Researcher: A lone phenylalanine sits among the aliphatic and polar residues of this site, on a DUF1659 domain-containing protein from Clostridiaceae.

The target is: MAVTKNIDSVSLSIEVQKGTDKAGDPIYTKKTFSNIKKDAAPENVYAVADAIKGAMQAKTRDYFINESSSLANA

The starting 89-residue minibinder is: GLKKKIKKIIKELEKLAKKYKNKDVEKFLKNFKKKFEKKSDSFSEFLDLFKKFLKKNPDSFLDEGSEEFDELLEKLAELLFEVAEYFND

Predicted structure:
Amino acid sequence: MAVTKNIDSVSLSIEVQKGTDKAGDPIYTKKTFSNIKKDAAPENVYAVADAIKGAMQAKTRDYFINESSSLANA
Amino acid sequence: GLKKKIKKIIKELEKLAKKYKNKDVEKFLKNFKKKFEKKSDSFSEFLDLFKKFLKKNPDSFLDEGSEEFDELLEKLAELLFEVAEYFND
């Protein structure tokens, strides 16, 4: 009974193309959607991300689940 | 609790759609709300409704990067996430 890891926040990021660099390669930035339930199933997060992608005309790349956790000694 | 939270998010989205005078989103929300009140069978049915809305109204979010696009999309995502949670319970 010692240190615990506690998820504090979960968010979704979608990489969205914002231009090209000097070499002509695409530049991606992340669009982040906060306040996802900590126990959200990855399959549902992916399905929502895929639907959101459909609202965008810009090219997208990868989806990410971002988790931030704290450590506590309980 | 989850039904209440989803209804609250729908109301917030209705206010945003009126703020931006976005009639297509208003109509979508009316249909979404009707489907939710009918006790739909699954999350996928709501996801399909949203996808069909985007397909029929490709110009609804014309101004990517605009305040309207960002606010509406963030709230629509929040709605979809909450409905997904509702059907996990």

Modeller: Every structure and binding effect here is inferred by computation, not observed. That phenylalanine is target F33, on a strand. The binder's fifth helix lies across it and target I36, V48 and I52, while its third helix runs along the target's helical face.

Researcher: Binder E78, in helix 5, has no lasting target contact. What is the expected affinity change for E78->Q?

Modeller: An increase, making this the running best. Glutamine removes a negative charge but forms no lasting contact either, so the contacts don't explain the gain.

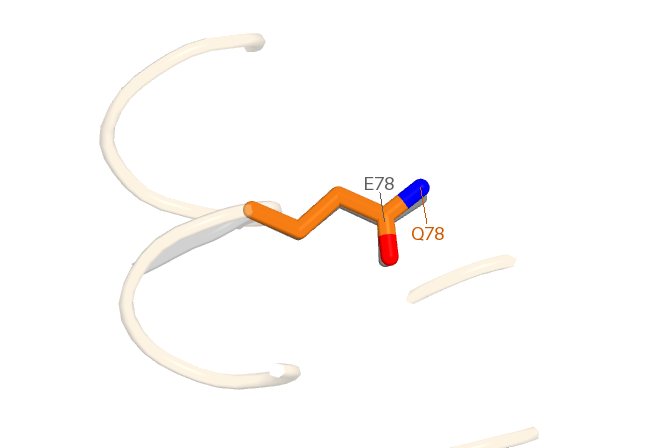
E78->Q, with no target residue near enough to draw; close-ups show old side chains gray, new ones orange and target residues blue. Throughout, dashed lines are the polar contacts of just the one model drawn; the text goes by what most predictions agree on, which may be fewer bonds.

Researcher: Binder F43 touches target N44 and V48, L47 meets A47, E64 lies against M56 and Q57 with hydrogen bonds to the backbone there, and F81 contacts L12, I36, V45 and V48. What would you expect from F43->S + L47->W + E64->W + F81->M?

Modeller: Expect much weaker binding, likely. The binder shifts: S43 loses contact, W47 adds target V48, W64 moves to target V16, K18 and K31, and M81 loses target L12. No single change can be blamed.

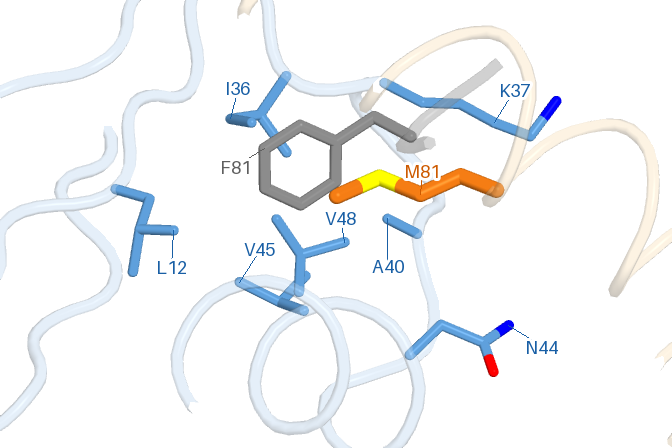
F81->M beside target L12, I36, V45 and V48.

Researcher: Binder A84, in helix 5, rests against target N44. So if I introduce A84->P, does binding go down?

Modeller: Yes, predicted binding drops sharply, with no reliable pose. Proline lacks a backbone amide hydrogen and probably distorts the helix.

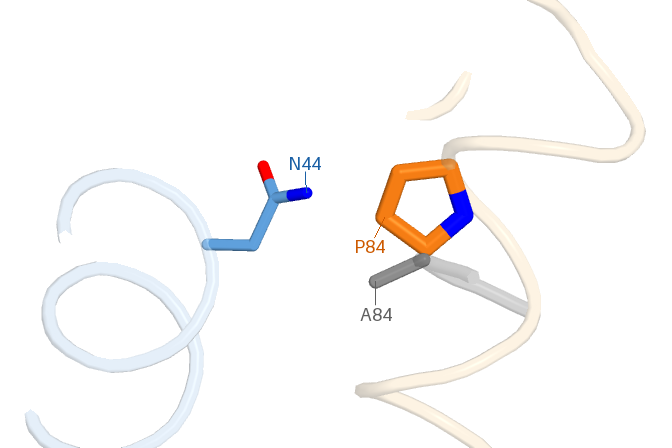
A84->P beside target N44.

Researcher: Binder F81 sits among target L12, I36, V45 and V48. Does F81->W reduce binding?

Modeller: Yes, the prediction is a large reduction. Tryptophan adds target F33, but binder F43, L54 and F61 lose contacts. The larger ring may prop the surfaces apart.

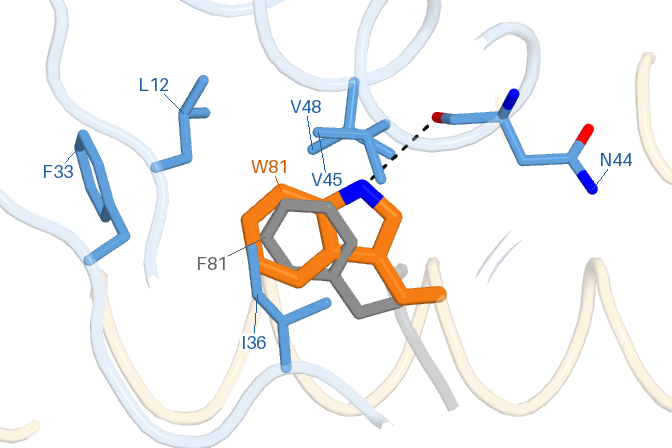
F81->W among target L12, F33, I36, V45 and V48.

Researcher: At that same hydrophobic patch, sort F81->R: stronger binder, weaker binder, or no change.

Modeller: A far weaker predicted binder, without a convincing pose. Burying a long, charged side chain among hydrocarbons is probably costly.

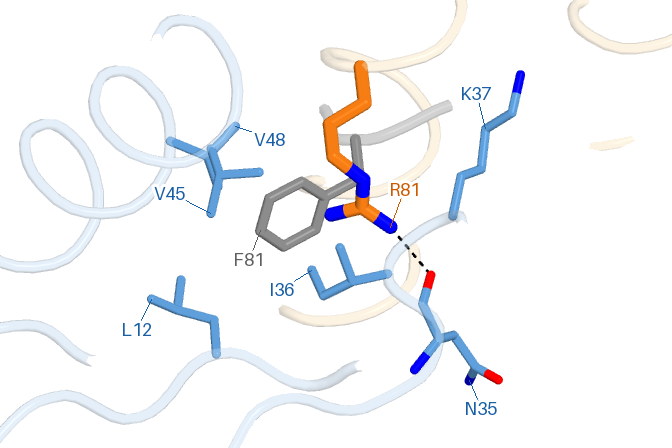
F81->R near target L12, I36, V45 and V48.

Researcher: And the expected affinity change for F81->V, in the same place?

Modeller: An increase, so it joins E78->Q in the running best. Valine keeps target I36, V45 and V48 but loses L12. Binder F43 lets go, while F50 reaches target I52, L62 meets Q57, and E74 hydrogen-bonds to the S34 backbone. A compact hydrophobic residue may let the binder seat better.

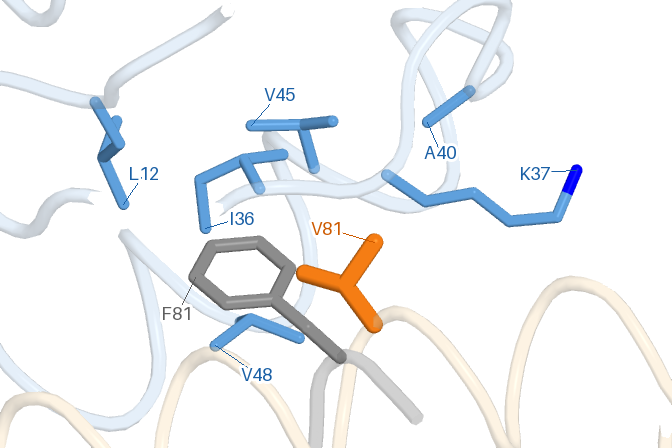
F81->V among target L12, I36, V45 and V48.

Researcher: Binder K21 is in a loop, without persistent target contact. What would you expect from K21->G?

Modeller: Expect roughly unchanged binding. Glycine makes no contact either, and the running best stands.

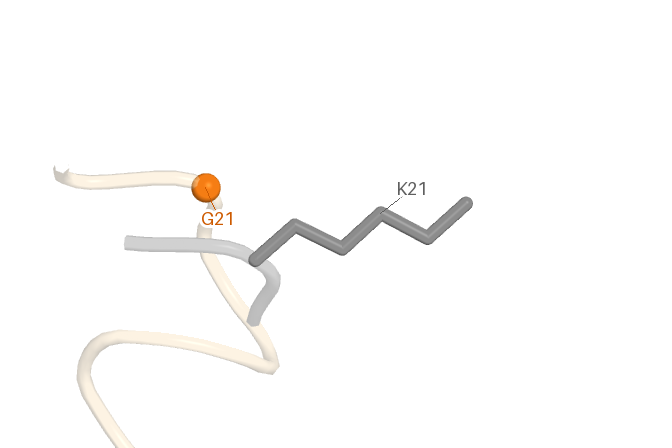
K21->G, with no target residue near enough to draw.

Researcher: In binder helix 5, E82 touches target K37, A84 touches N44, and N88 hydrogen-bonds to N44. E85 contacts target K37 and A40 and hydrogen-bonds to N44 and the A41 backbone. If I introduce E82->D + A84->D + E85->N + N88->T, does binding go down?

Modeller: Yes, steeply in the prediction, and no dependable pose emerges. Disrupting that polar network is a plausible cause, but the changes can't be separated.

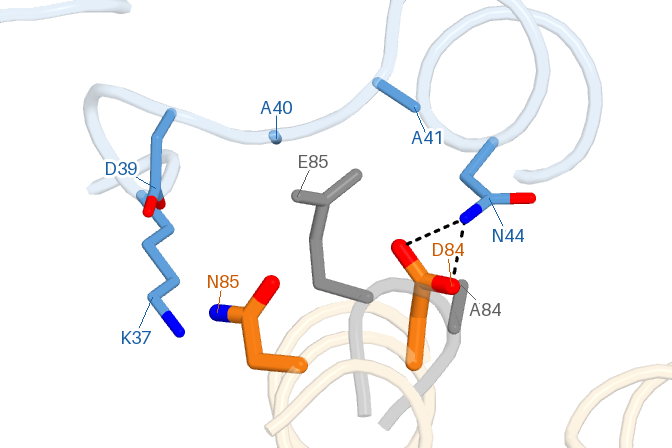
E85->N and A84->D near target K37, A40, A41 and N44.

Researcher: Does E85->D alone, in that network, reduce binding?

Modeller: Yes, it reduces predicted binding. Aspartate forms a salt bridge with target K37 but loses A40, A41 and N44. Being one carbon shorter, it probably cannot reach those hydrogen-bond partners.

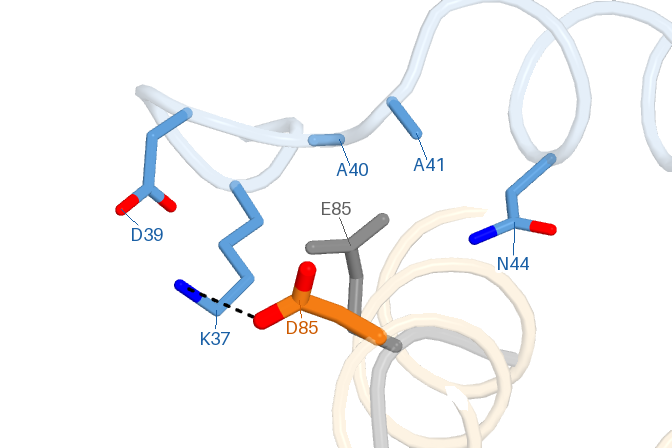
E85->D near target K37, A40, A41 and N44.

Researcher: Back at the alanine against target N44, sort A84->G: stronger, weaker, or no change.

Modeller: No change predicted, so alanine stays. Glycine's backbone hydrogen-bonds to target N44, suggesting the methyl group is dispensable.

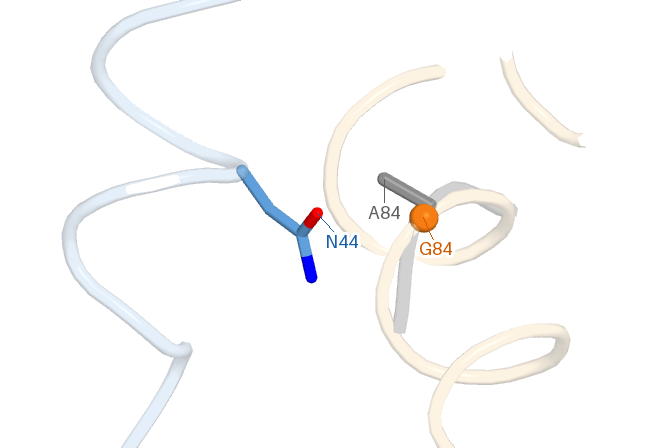
A84->G beside target N44.

Researcher: Binder K51 touches target A51, P58 grazes A55 and Q57, A77 meets F33, and L80 meets V48. What is the expected affinity change for K51->L + P58->L + A77->I + L80->I?

Modeller: A large decrease. L51 moves to target G54 and A55, L58 contacts A55 and M56, I77 adds I52, and I80 keeps V48. However, binder L62, L73 and E74 lose contacts. Added bulk may spoil the fit, though no culprit is isolated.

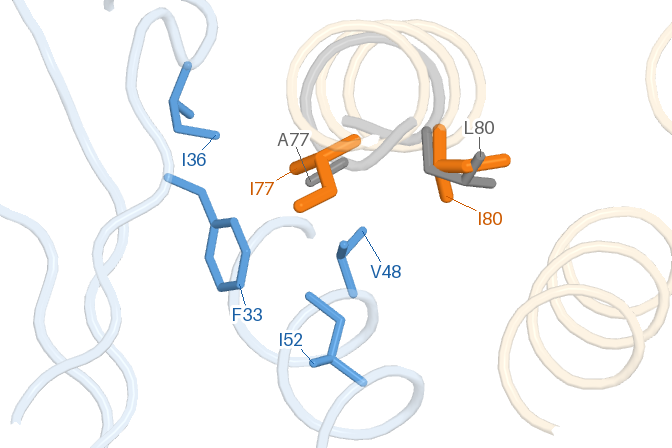
A77->I and L80->I near target F33, V48 and I52.

Researcher: Binder L2 touches target K37, K55 has no regular partner, D70 forms a salt bridge with target K31, and L73 contacts F33 and I52. What would you expect from L2->K + K55->E + D70->S + L73->F?

Modeller: Expect weaker binding, likely. K2 and S70 lose their partners, E55 only brushes target A55, and F73 keeps target F33 but loses I52. Any of these could contribute.

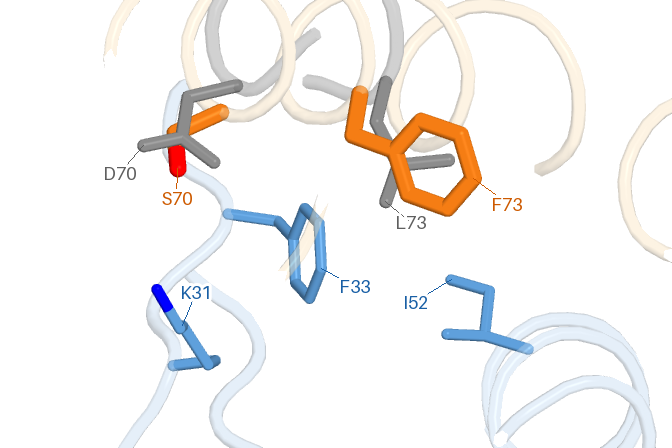
L73->F and D70->S near target K31, F33 and I52.

Researcher: Binder E82 lies against target K37. If I introduce E82->Y, does binding go down?

Modeller: No, predicted binding holds steady, and the running best stays. Tyrosine also leans on target K37, so a negative charge seems unnecessary here.

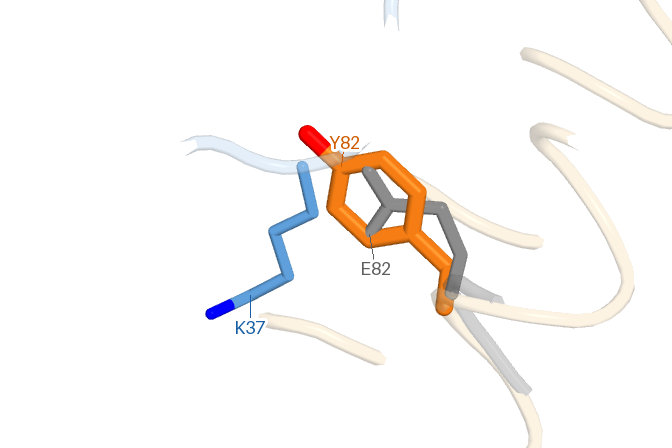
E82->Y beside target K37.

Researcher: Binder F50, in helix 3, covers target A51 and I52. Does F50->I reduce binding?

Modeller: Yes, modelled binding falls. Isoleucine holds neither contact. It is hydrophobic too, but apparently lacks the ring's reach.

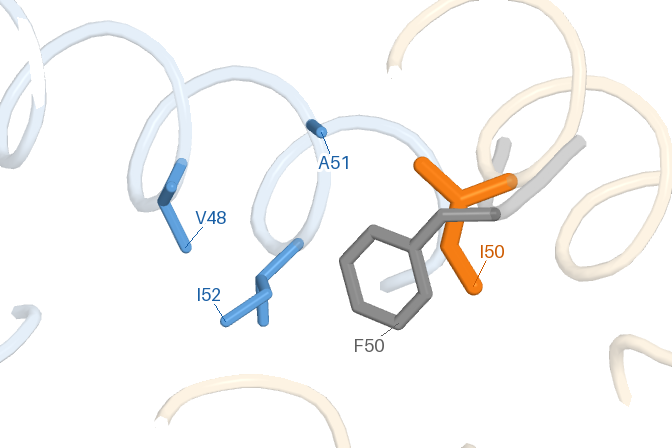
F50->I near target V48, A51 and I52.

Researcher: Binder E64, in a loop, now only skims target K18. Sort E64->Y: stronger, weaker, or no change.

Modeller: No change predicted. Tyrosine finds no stable partner, and the old contact was probably too marginal to matter. Glutamate stays.

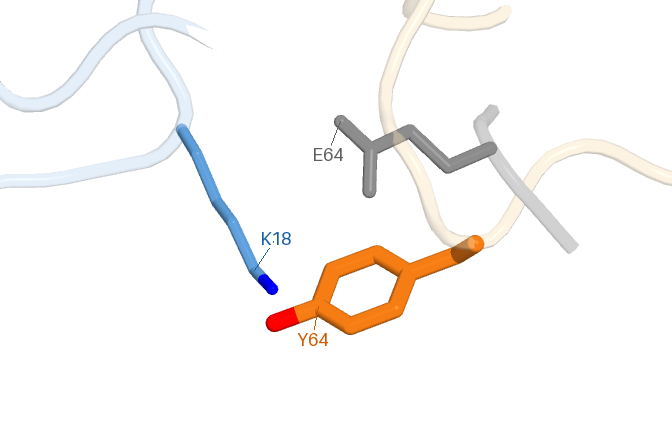
E64->Y near target K18.

Researcher: Binder L62, in helix 4, contacts target Q57. What is the expected affinity change for L62->M?

Modeller: None to speak of, so leucine stays. Methionine only grazes target Q57, suggesting that contact contributes little.

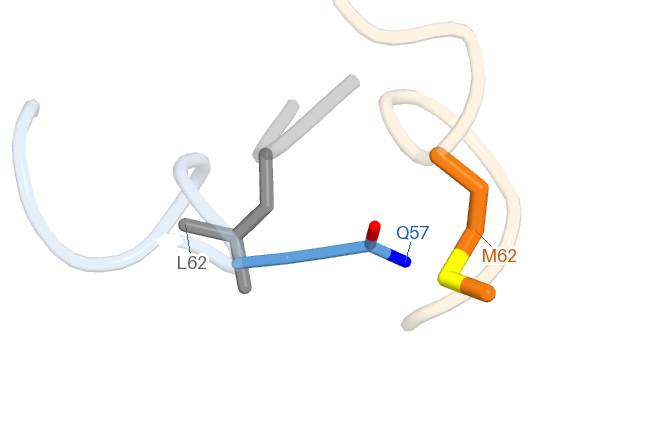
L62->M near target Q57, with the old binder laid onto the new pose.

Researcher: Binder D70, in helix 5, pairs with target K31. What would you expect from D70->K?

Modeller: Expect roughly unchanged binding, and the running best stands. Reversing the charge removes the salt bridge, which therefore seems expendable, perhaps because water competes for both charges.

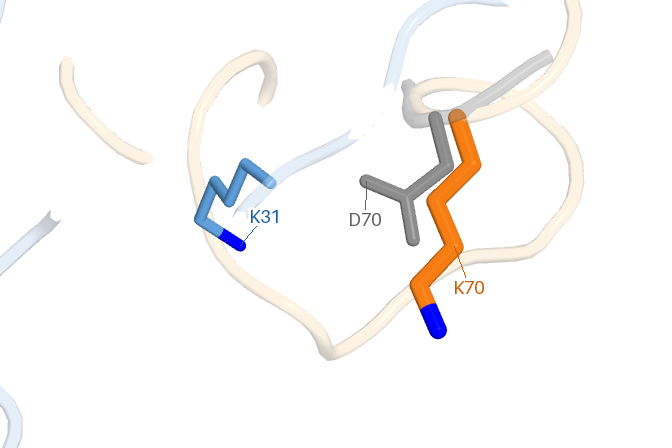
D70->K near target K31.

Researcher: Binder K51 touches target A51 and A77 touches F33, while F61 and D63, in helix 4, have no sustained contact. If I introduce K51->G + F61->T + D63->L + A77->V, does binding go down?

Modeller: No, predicted binding goes up, giving a new running best. L63 settles against target V16 and M56, and its backbone hydrogen-bonds to K31. V77 keeps target F33, G51 brushes A55, and T61 stays clear. Binder D59 also gains target M56. Leucine's new hydrophobic contact is a plausible contributor, but no design tests it alone.

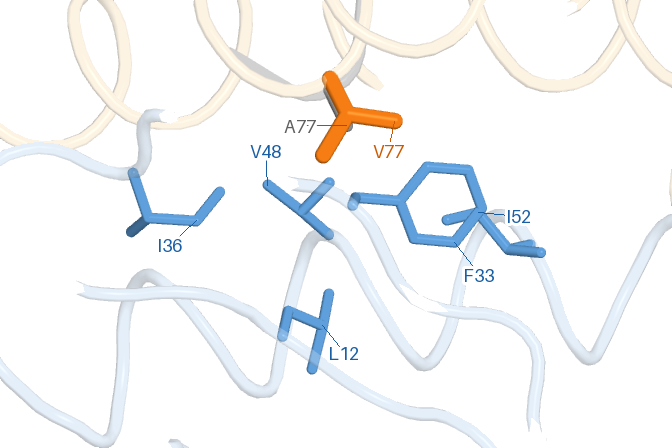
A77->V near target F33, I36, V48 and I52.

Researcher: Which design is best overall?

Modeller: That one, carrying K51->G + F61->T + D63->L + A77->V + E78->Q + F81->V. It has a confidently modelled interface and is predicted to bind far better than the start.

Its sequence is: GLKKKIKKIIKELEKLAKKYKNKDVEKFLKNFKKKFEKKSDSFSEFLDLFGKFLKKNPDSTLLEGSEEFDELLEKLVQLLVEVAEYFND

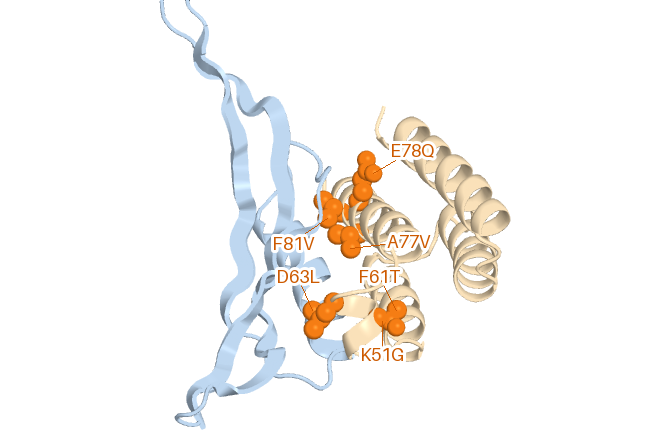
The final complex, with the target pale blue, the binder pale orange and side chains that differ from the start as orange spheres.

Researcher: What does this target want from a binder?

Modeller: The predictions favor hydrophobic side chains of the appropriate size. Binder position 81 prefers compact valine against target I36 and V48, whereas position 50 prefers phenylalanine's reach toward target A51 and I52. Binder L73 and V77 cover target F33, L47 and L80 meet target V48, and L63 extends to target V16 and M56, though their individual contributions are untested.

At the polar edge, the predictions favor full-length glutamate at binder 85, reaching target N44 and the A41 backbone, with alanine or glycine at 84. Glutamine at 78 is preferred for unclear reasons, while binder positions 62, 64, 70 and 82 each tolerate the substitution tried. They argue against tryptophan or arginine at 81, proline at 84, and shortening the side chains at 50 or 85.